# Minibinder variants against an archaeal DUF2226 protein

The starting design was a 67-residue minibinder that sat against an archaeal DUF2226 domain-containing protein using its first helix and third strand.

Target: MTNNDAKKKLEQLTEKTIEEGGILSILYFDVIGKEKEKIEQLLVDLVAKLNGENGVVYSVGDIQRAIPLDTGEFSAAAKVTILTKDFHTLSRICDNYGPIGLEILKPSEIRIKTPEAQAILLDHVAMISNLLREIVERTMTPEERKKLAKILEAKAERGKELMLKGSIESTKEGNQEKEEKEKKE

Starting binder: MEIEFDESGLPGASPEQREELKALAAALIEVYMEENGIEDDPDTIVLLKFTKDEDGNIKPAIILRPR

Modelled complex:
């Protein structure tokens, strides 16, 4: 296989992927720490893990040598060129890996079908809910956490009941109340 | 530019798969360097690691790092 043949195969893979809804982008990462070799290795491990994510077609991580900061710590950066199979994959990678910058190279316009757009939004809702729960668990007493959890569960059940109109499903307290009403009726 | 080859995470690649993955990796590295105006640098190490997706496809992870 000639060098031109390998490059043509790569171009065809990239073009086909983008035609099918894939996204070619650049993600920027930084890490701050006390030991420059350790933060450089953390970026190596991050890029390797990122490449293994489902929906990643290929990636190239370019890791810069750590530089000293005024605080006495070091900063290292990585520039990751990545081709993902769709926008949802790119969104999930950004959510899970927390890049400090993003550049979308191709395509110039992104079309997202409704089911994909809904999946992305629901992922973000879930991520925010999970983050809030973790913050609460770290900062609240067990009693305060139990109270908040019950309030959130009640809101979720209320929202589900409103969407499904006519559903009999309810909380434990609602089930008890409903049984009483049925007896009287 | 020095290339390090790490298959520790994916022991099942055949010799033919390894040659195909190396060819794809070389193309990716060359295209990346051309597009970014990067010249061959003896102080840069290219680390090739292999990962496997849920469908069993083996993909090279290409990492350029300082020596």
């Amino acid at each position: 296989m000639t060098n031109n043949d390998a490059k043509k195969k790569l171009e065809q893979l990239t073009e086909k992927t983008i035609e099918e809804g894939g996204i070619l982008s650049i993600l920027y990462f930084d890490v701050i720490g006390k030991e420059k070799e350790k933060i450089e290795q953390l970026l190596v491990d991050l890029v390797a893990k990122l490449n293994g994510e489902n929906g990643v077609v290929y990636s190239v991580g370019d890791i810069q040598r750590a530089i000293p900061l005024d605080t006495g710590e070091f900063s290292a950066a990585a520039k990751v060129t990545i081709l993902t199979k769709d926008f949802h994959t790119l969104s999930r990678i950004c959510d899970n890996y927390g890049p400090i910058g993003l550049e979308i190279l191709k395509p110039s316009e992104i079309r997202i079908k409704t089911p994909e757009a809904q999946a992305i939004l629901l992922d973000h809702v879930a991520m925010i809910s999970n983050l809030l729960r973790e913050i609460v668990e770290r900062t609240m007493t067990p009693e305060e956490r139990k109270k908040l959890a019950k309030i959130l569960e009640a809101k979720a059940e209320r929202g589900k009941e409103l969407m499904l109109k006519g559903s009999i499903e309810s909380t434990k307290e609602g089930n008890q109340e409903k049984e009483e009403k049925e007896k009287k009726e | 530019m020095e290339i390090e080859f790490d298959e520790s995470g994916l022991p099942g690649a055949s010799p033919e798969q390894r040659e195909e993955l190396k060819a794809l990796a070389a193309a990716l590295i060359e295209v990346y360097m051309e597009e970014n105006g990067i010249e061959d640098d003896p102080d840069t190490i290219v680390l090739l690691k292999f990962t496997k997706d849920e469908d069993g496809n083996i993909k090279p992870a290409i990492i350029l790092r300082p020596r």

The binder's helix lay across target Ala6, Lys7, Leu10, Tyr58 and Val60. Its strand formed backbone hydrogen bonds with target Gly61 and Ile63, while binder Ile63 rested against target Val44, Val47, Ala48 and Ile63.

All structures and effects here were computed, and none was confirmed by experiment. Each mutant was built on and compared with the template, meaning the best design so far.

## 1. K59F and P60L

This mutant was expected to be a weaker binder. In the third strand, Lys59 had hydrogen-bonded to the backbone of target Asn51, Glu53 and Val56, whereas phenylalanine only packed against Val56 and Val57. Leu60 traded proline's bond to target Asn51 for one to Ser59. Losing the lysine's polar anchor may have outweighed the new contacts.

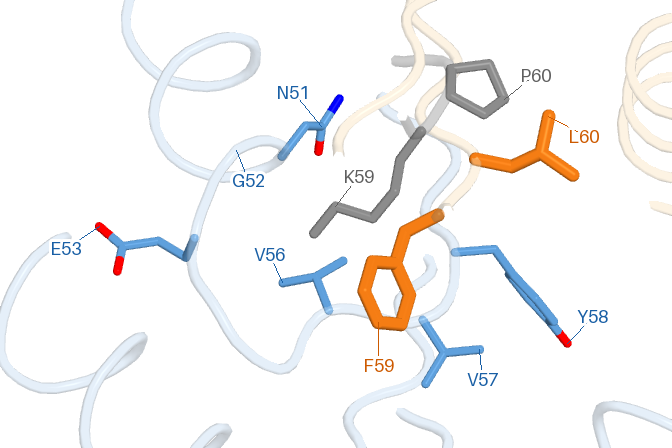
K59F and P60L near target Asn51, Glu53 and Val56, with old side chains gray, new ones orange and target residues blue. The close-ups each come from a single predicted structure, whose polar contacts are dashed; the discussion ignores those that don't recur across predictions.

## 2. L10M

L10M was expected to give a stronger binder and became the template. Neither side chain at this loop position touched the target steadily. Binder Lys59 gained a backbone hydrogen bond to target Asn51, so any benefit was probably indirect.

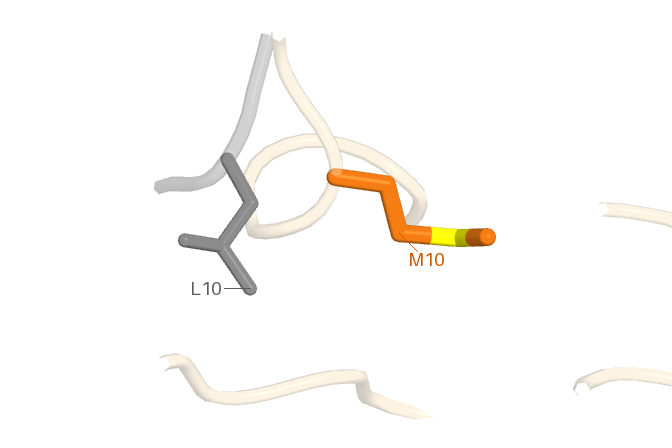
L10M, with no target residue close enough to draw.

## 3. T51K

A weaker binder was expected from T51K. Thr51, in the second strand, had hydrogen-bonded to target Asn51 and Gly52, while lysine merely leaned on Gly52. A short side chain with a hydroxyl apparently suited this spot better than a long, flexible one.

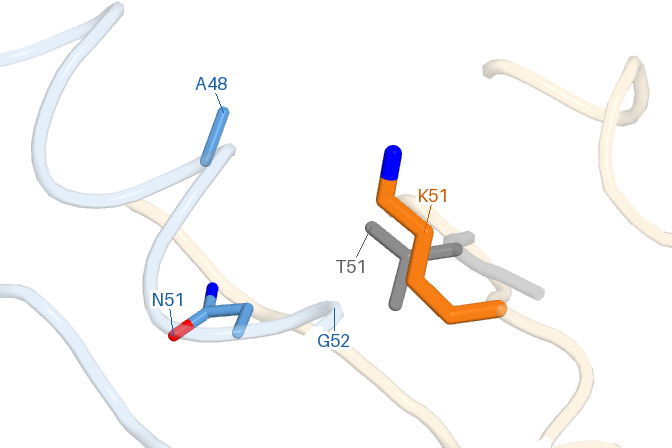
T51K beside target Ala48, Asn51 and Gly52.

## 4. L24Q and R65F

Together, these changes were expected to make a much weaker binder. Helix residue Leu24 had packed against target Leu10, a hydrophobic contact that polar glutamine lost. In the strand, Phe65 settled against target Ile63, which arginine had only grazed.

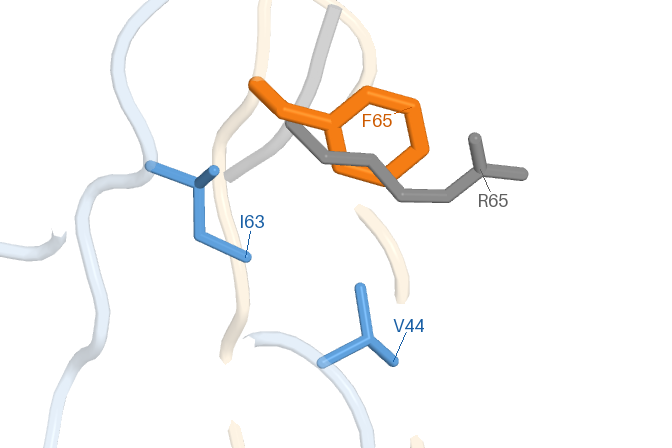
R65F near target Val44 and Ile63.

## 5. E54D and A61V

This pair was expected to be a stronger binder and was carried forward. Loop residue Asp54 kept its backbone bond to target Asn54 but lost glutamate's side-chain bond. Val61, like alanine, packed against target Asn51. Valine's extra bulk and preference for strands may have helped, though neither change was tried alone.

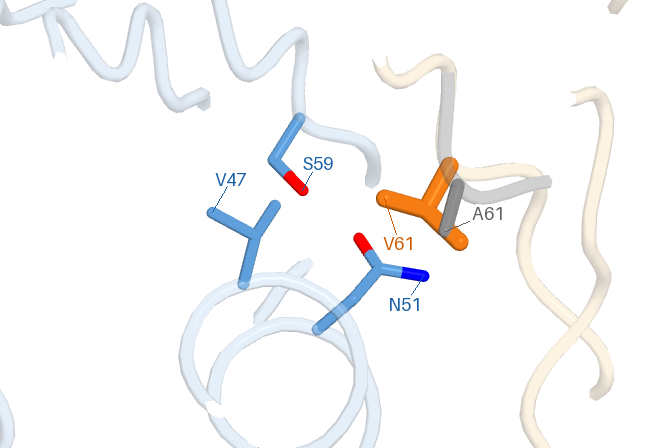
A61V beside target Val47, Asn51 and Ser59.

## 6. A27V and R65K

The expectation here was a much weaker binder. Val27 added target Leu10 to the helix's existing contacts with Ala6 and Lys7, while Lys65 stayed as peripheral as arginine. Binder Ala23 and Pro60 lost contact with target Met1 and Tyr58, respectively, so a branched residue in the closely packed helix may have shifted the fit.

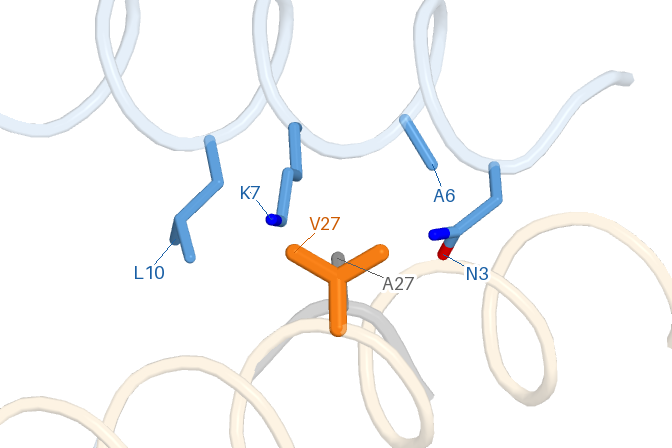
A27V against target Asn3, Ala6, Lys7 and Leu10.

## 7. F5W and I62V

Expected to be a stronger binder, this mutant became the template. Position 5, in the first strand, had no lasting target contact before or after. Val62 kept isoleucine's backbone bonds to target Ser59 and Gly61 and its packing against Val60. Nearby, binder Leu64 and Arg65 picked up target Asp62 and Val44, but the contacts offered no clear explanation.

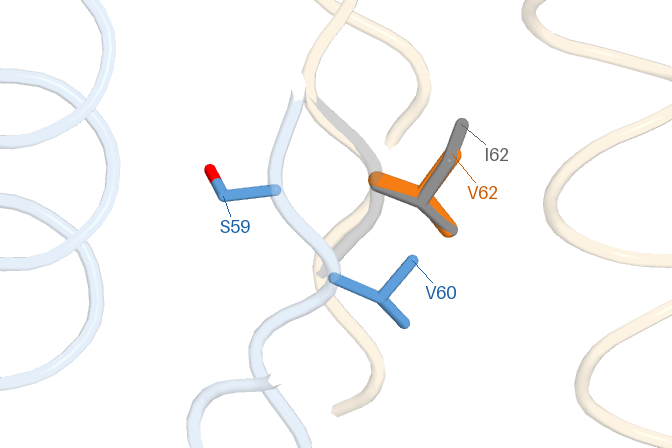
I62V beside target Ser59 and Val60.

## 8. R65F

Alone, R65F was expected to leave binding about the same, and the template stayed. Phenylalanine kept arginine's contact with target Val44 and added Ile63. That pointed to L24Q as the likelier problem in mutant 4, although the template had since changed.

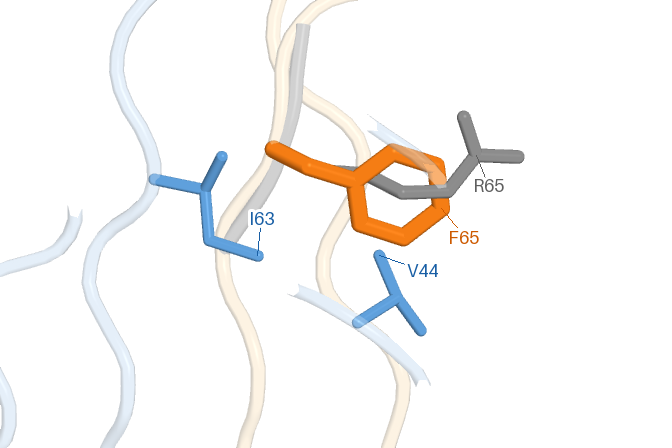
R65F beside target Val44 and Ile63.

## 9. E20R and R67H

Predicted binding hardly moved. Arg20 gave up the helix's salt bridge to target Lys9 and most of its contact with Met1, suggesting both were dispensable. The terminal residue only brushed target Arg65, whether arginine or histidine.

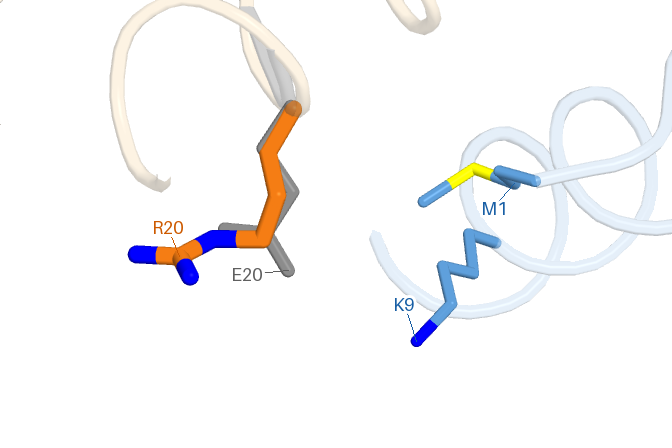
E20R near target Met1 and Lys9.

## 10. E19K and E30T

This mutant was expected to be a comparable binder. Helix position 19 scarcely reached target Met1 with either charge. Thr30 lost glutamate's hydrogen bond to target Asn3 and salt bridge to Lys7, perhaps cheaply because water competes for such surface contacts.

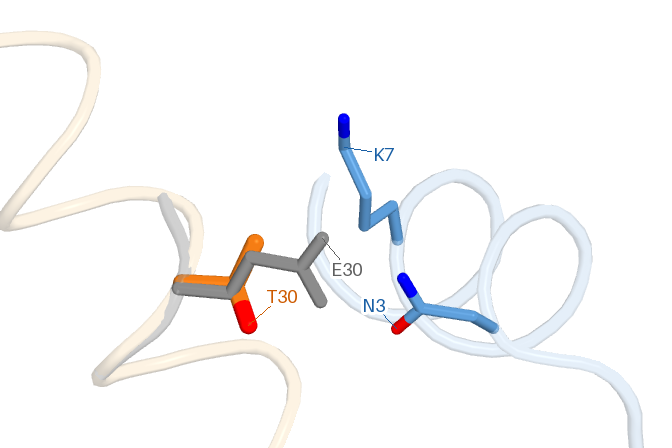
E30T near target Asn3 and Lys7.

## 11. V62G

V62G was expected to be neither a stronger nor a weaker binder. Glycine lost the packing against target Val60 but kept the bonds to Ser59 and Gly61, suggesting that this strand position worked mainly through its backbone.

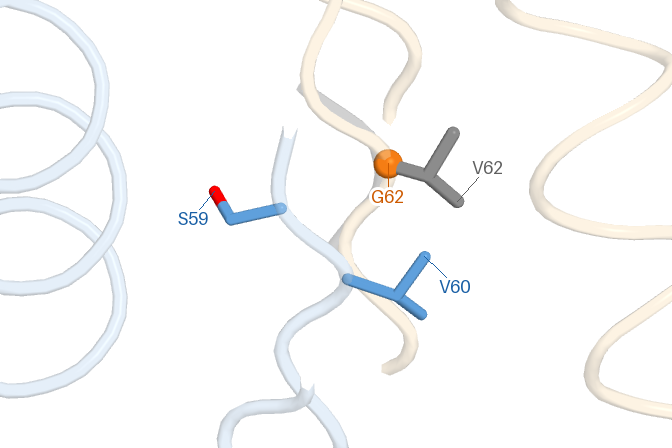
V62G beside target Ser59 and Val60.

## 12. E20M and L64M

Little difference in binding was expected from this pair. Met20 still touched target Met1 but could not form the salt bridge to Lys9. Met64 reproduced leucine's backbone bonds to target Gly61 and Ile63 and its packing against Asp62.

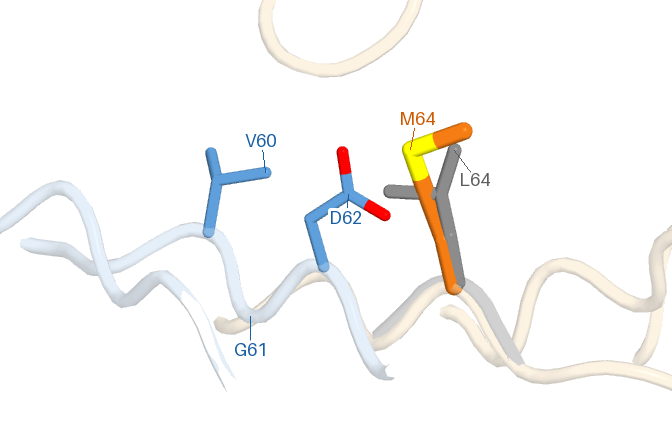
L64M beside target Val60, Gly61 and Asp62.

## 13. E19D and E20R

These helix changes were expected to give a similar binder. Asp19 lost a marginal contact with target Met1, and Arg20 again dropped the Lys9 salt bridge. This end of the helix seemed tolerant.

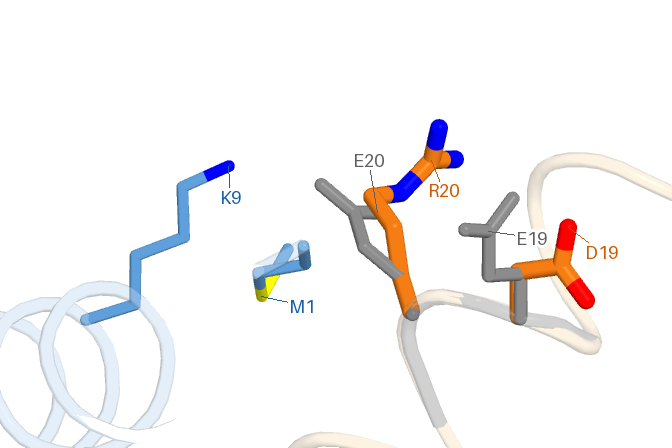
E19D and E20R near target Met1 and Lys9.

## 14. V61G and I63P

A much weaker binder was expected. Gly61 lost valine's packing against target Asn51, and Pro63 lost isoleucine's hydrophobic fit with target Val44, Val47 and Ile63. Glycine and proline both tend to destabilize strands, which may have compounded the damage.

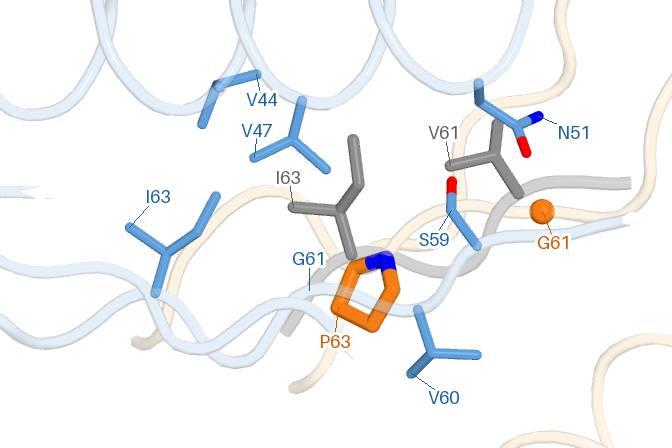
V61G and I63P facing target Val44, Val47, Asn51 and Ile63.

## 15. P60A and V61A

This mutant was expected to be a far weaker binder. Ala60 lost proline's packing against target Tyr58 and its backbone bond to Asn51. Ala61 still touched target Asn51, but binder Thr51 lost backbone partners at Asn51 and Gly52. The smaller side chains may have loosened the whole patch.

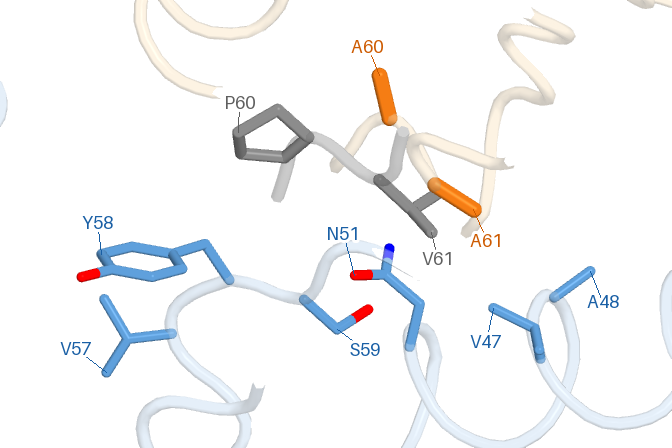
P60A and V61A near target Val47, Asn51 and Tyr58.

## 16. E30R and N36L

The two helix changes were expected to yield a much weaker binder. Arg30 lost the bonds to target Asn3 and Lys7, and Leu36 lost the hydrogen bond to target Lys79. Binder Tyr32 also lost its bond to target Asp62. Since Thr30 had been tolerated, repulsion between arginine and Lys7, the loss of Asn36, or both seemed plausible causes.

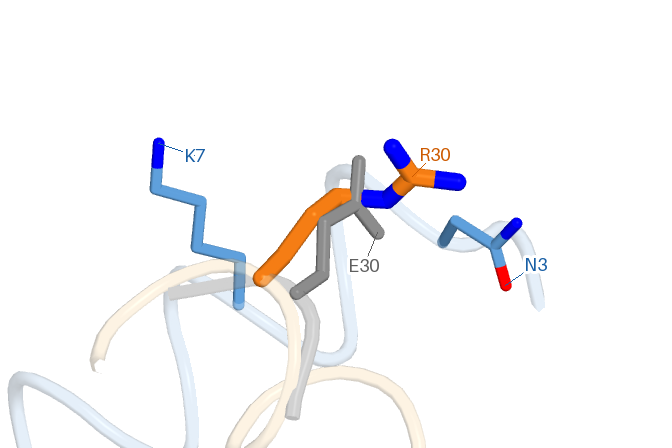
E30R near target Asn3 and Lys7.

## 17. L28F and V62P

The result was expected to be a weaker binder. Phe28 kept leucine's contacts with target Leu10 and Tyr58, but neighboring Leu24 and Ala27 came away from target Leu10. Pro62, lacking an amide hydrogen, lost the backbone bond to target Ser59 that even glycine had kept. Either effect could have been responsible.

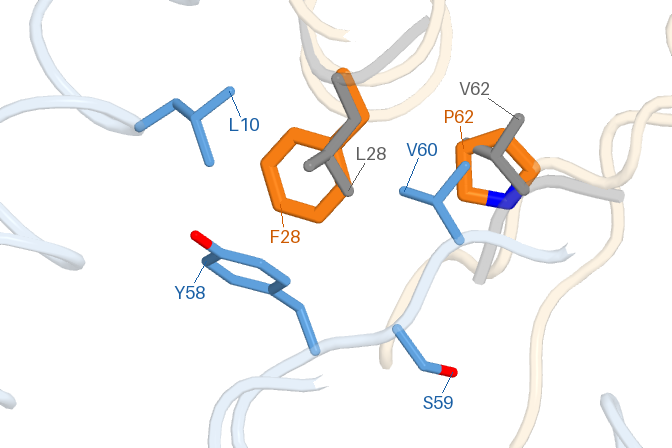
L28F and V62P near target Leu10, Tyr58, Ser59 and Val60.

## 18. D55G

D55G left the expected binding essentially unchanged and was not kept. With either residue, this loop position only skimmed target Asn54.

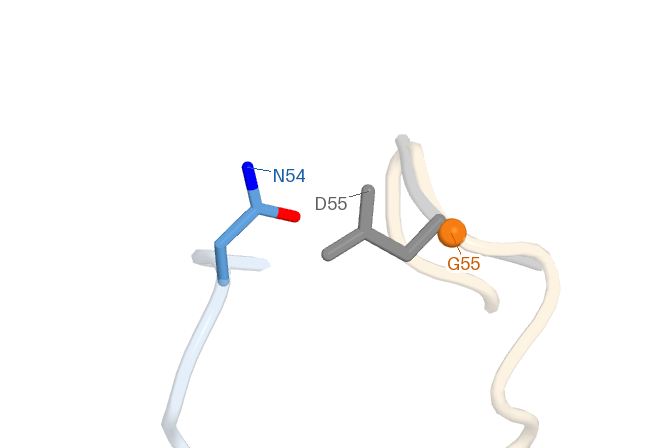
D55G near target Asn54.

## What the predictions favored

The best design was mutant 7, carrying F5W, L10M, E54D, A61V and I62V. It was expected to be a much stronger binder than the start, and its interface was modelled with confidence.

Final binder: MEIEWDESGMPGASPEQREELKALAAALIEVYMEENGIEDDPDTIVLLKFTKDDDGNIKPVVILRPR

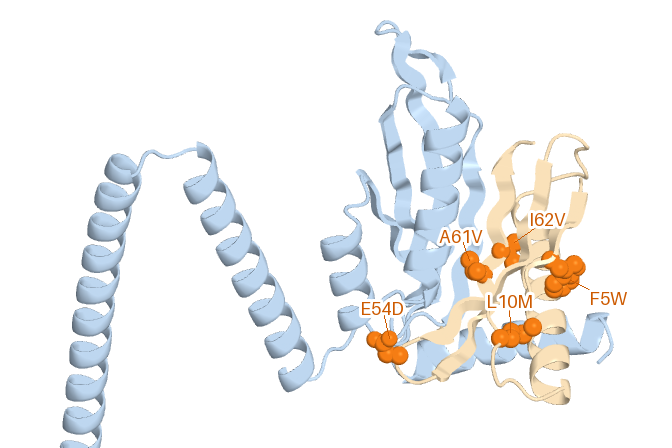
The final complex, with the target pale blue, the binder pale orange and changed side chains as orange spheres.

The predictions favored a binder strand paired with target Ser59, Gly61 and Ile63 through the backbone at positions 62 and 64, where side-chain identity mattered little. Hydrophobic Ile63 on the binder covered target Val44 and Val47. Around target Asn51, the preferred binder residues were hydrogen-bonding Thr51 and Lys59, rigid Pro60 and branched Val61.

On the binder's helix, the predictions favored aliphatic Leu24, Leu28 and Val31 and small Ala27 over target Leu10, with polar groups on Tyr32 and Asn36 meeting target Asp62 and Lys79. Binder positions 19, 20, 55 and 67 were forgiving.

Lysine at binder position 51 was disfavored on its own. The other warnings came from paired changes and were less certain: proline at 62 or 63, smaller residues at 60 and 61, a polar residue at 24, extra bulk at 27 or 28, arginine at 30, lysine at 65, and hydrophobic replacements for Asn36 or Lys59.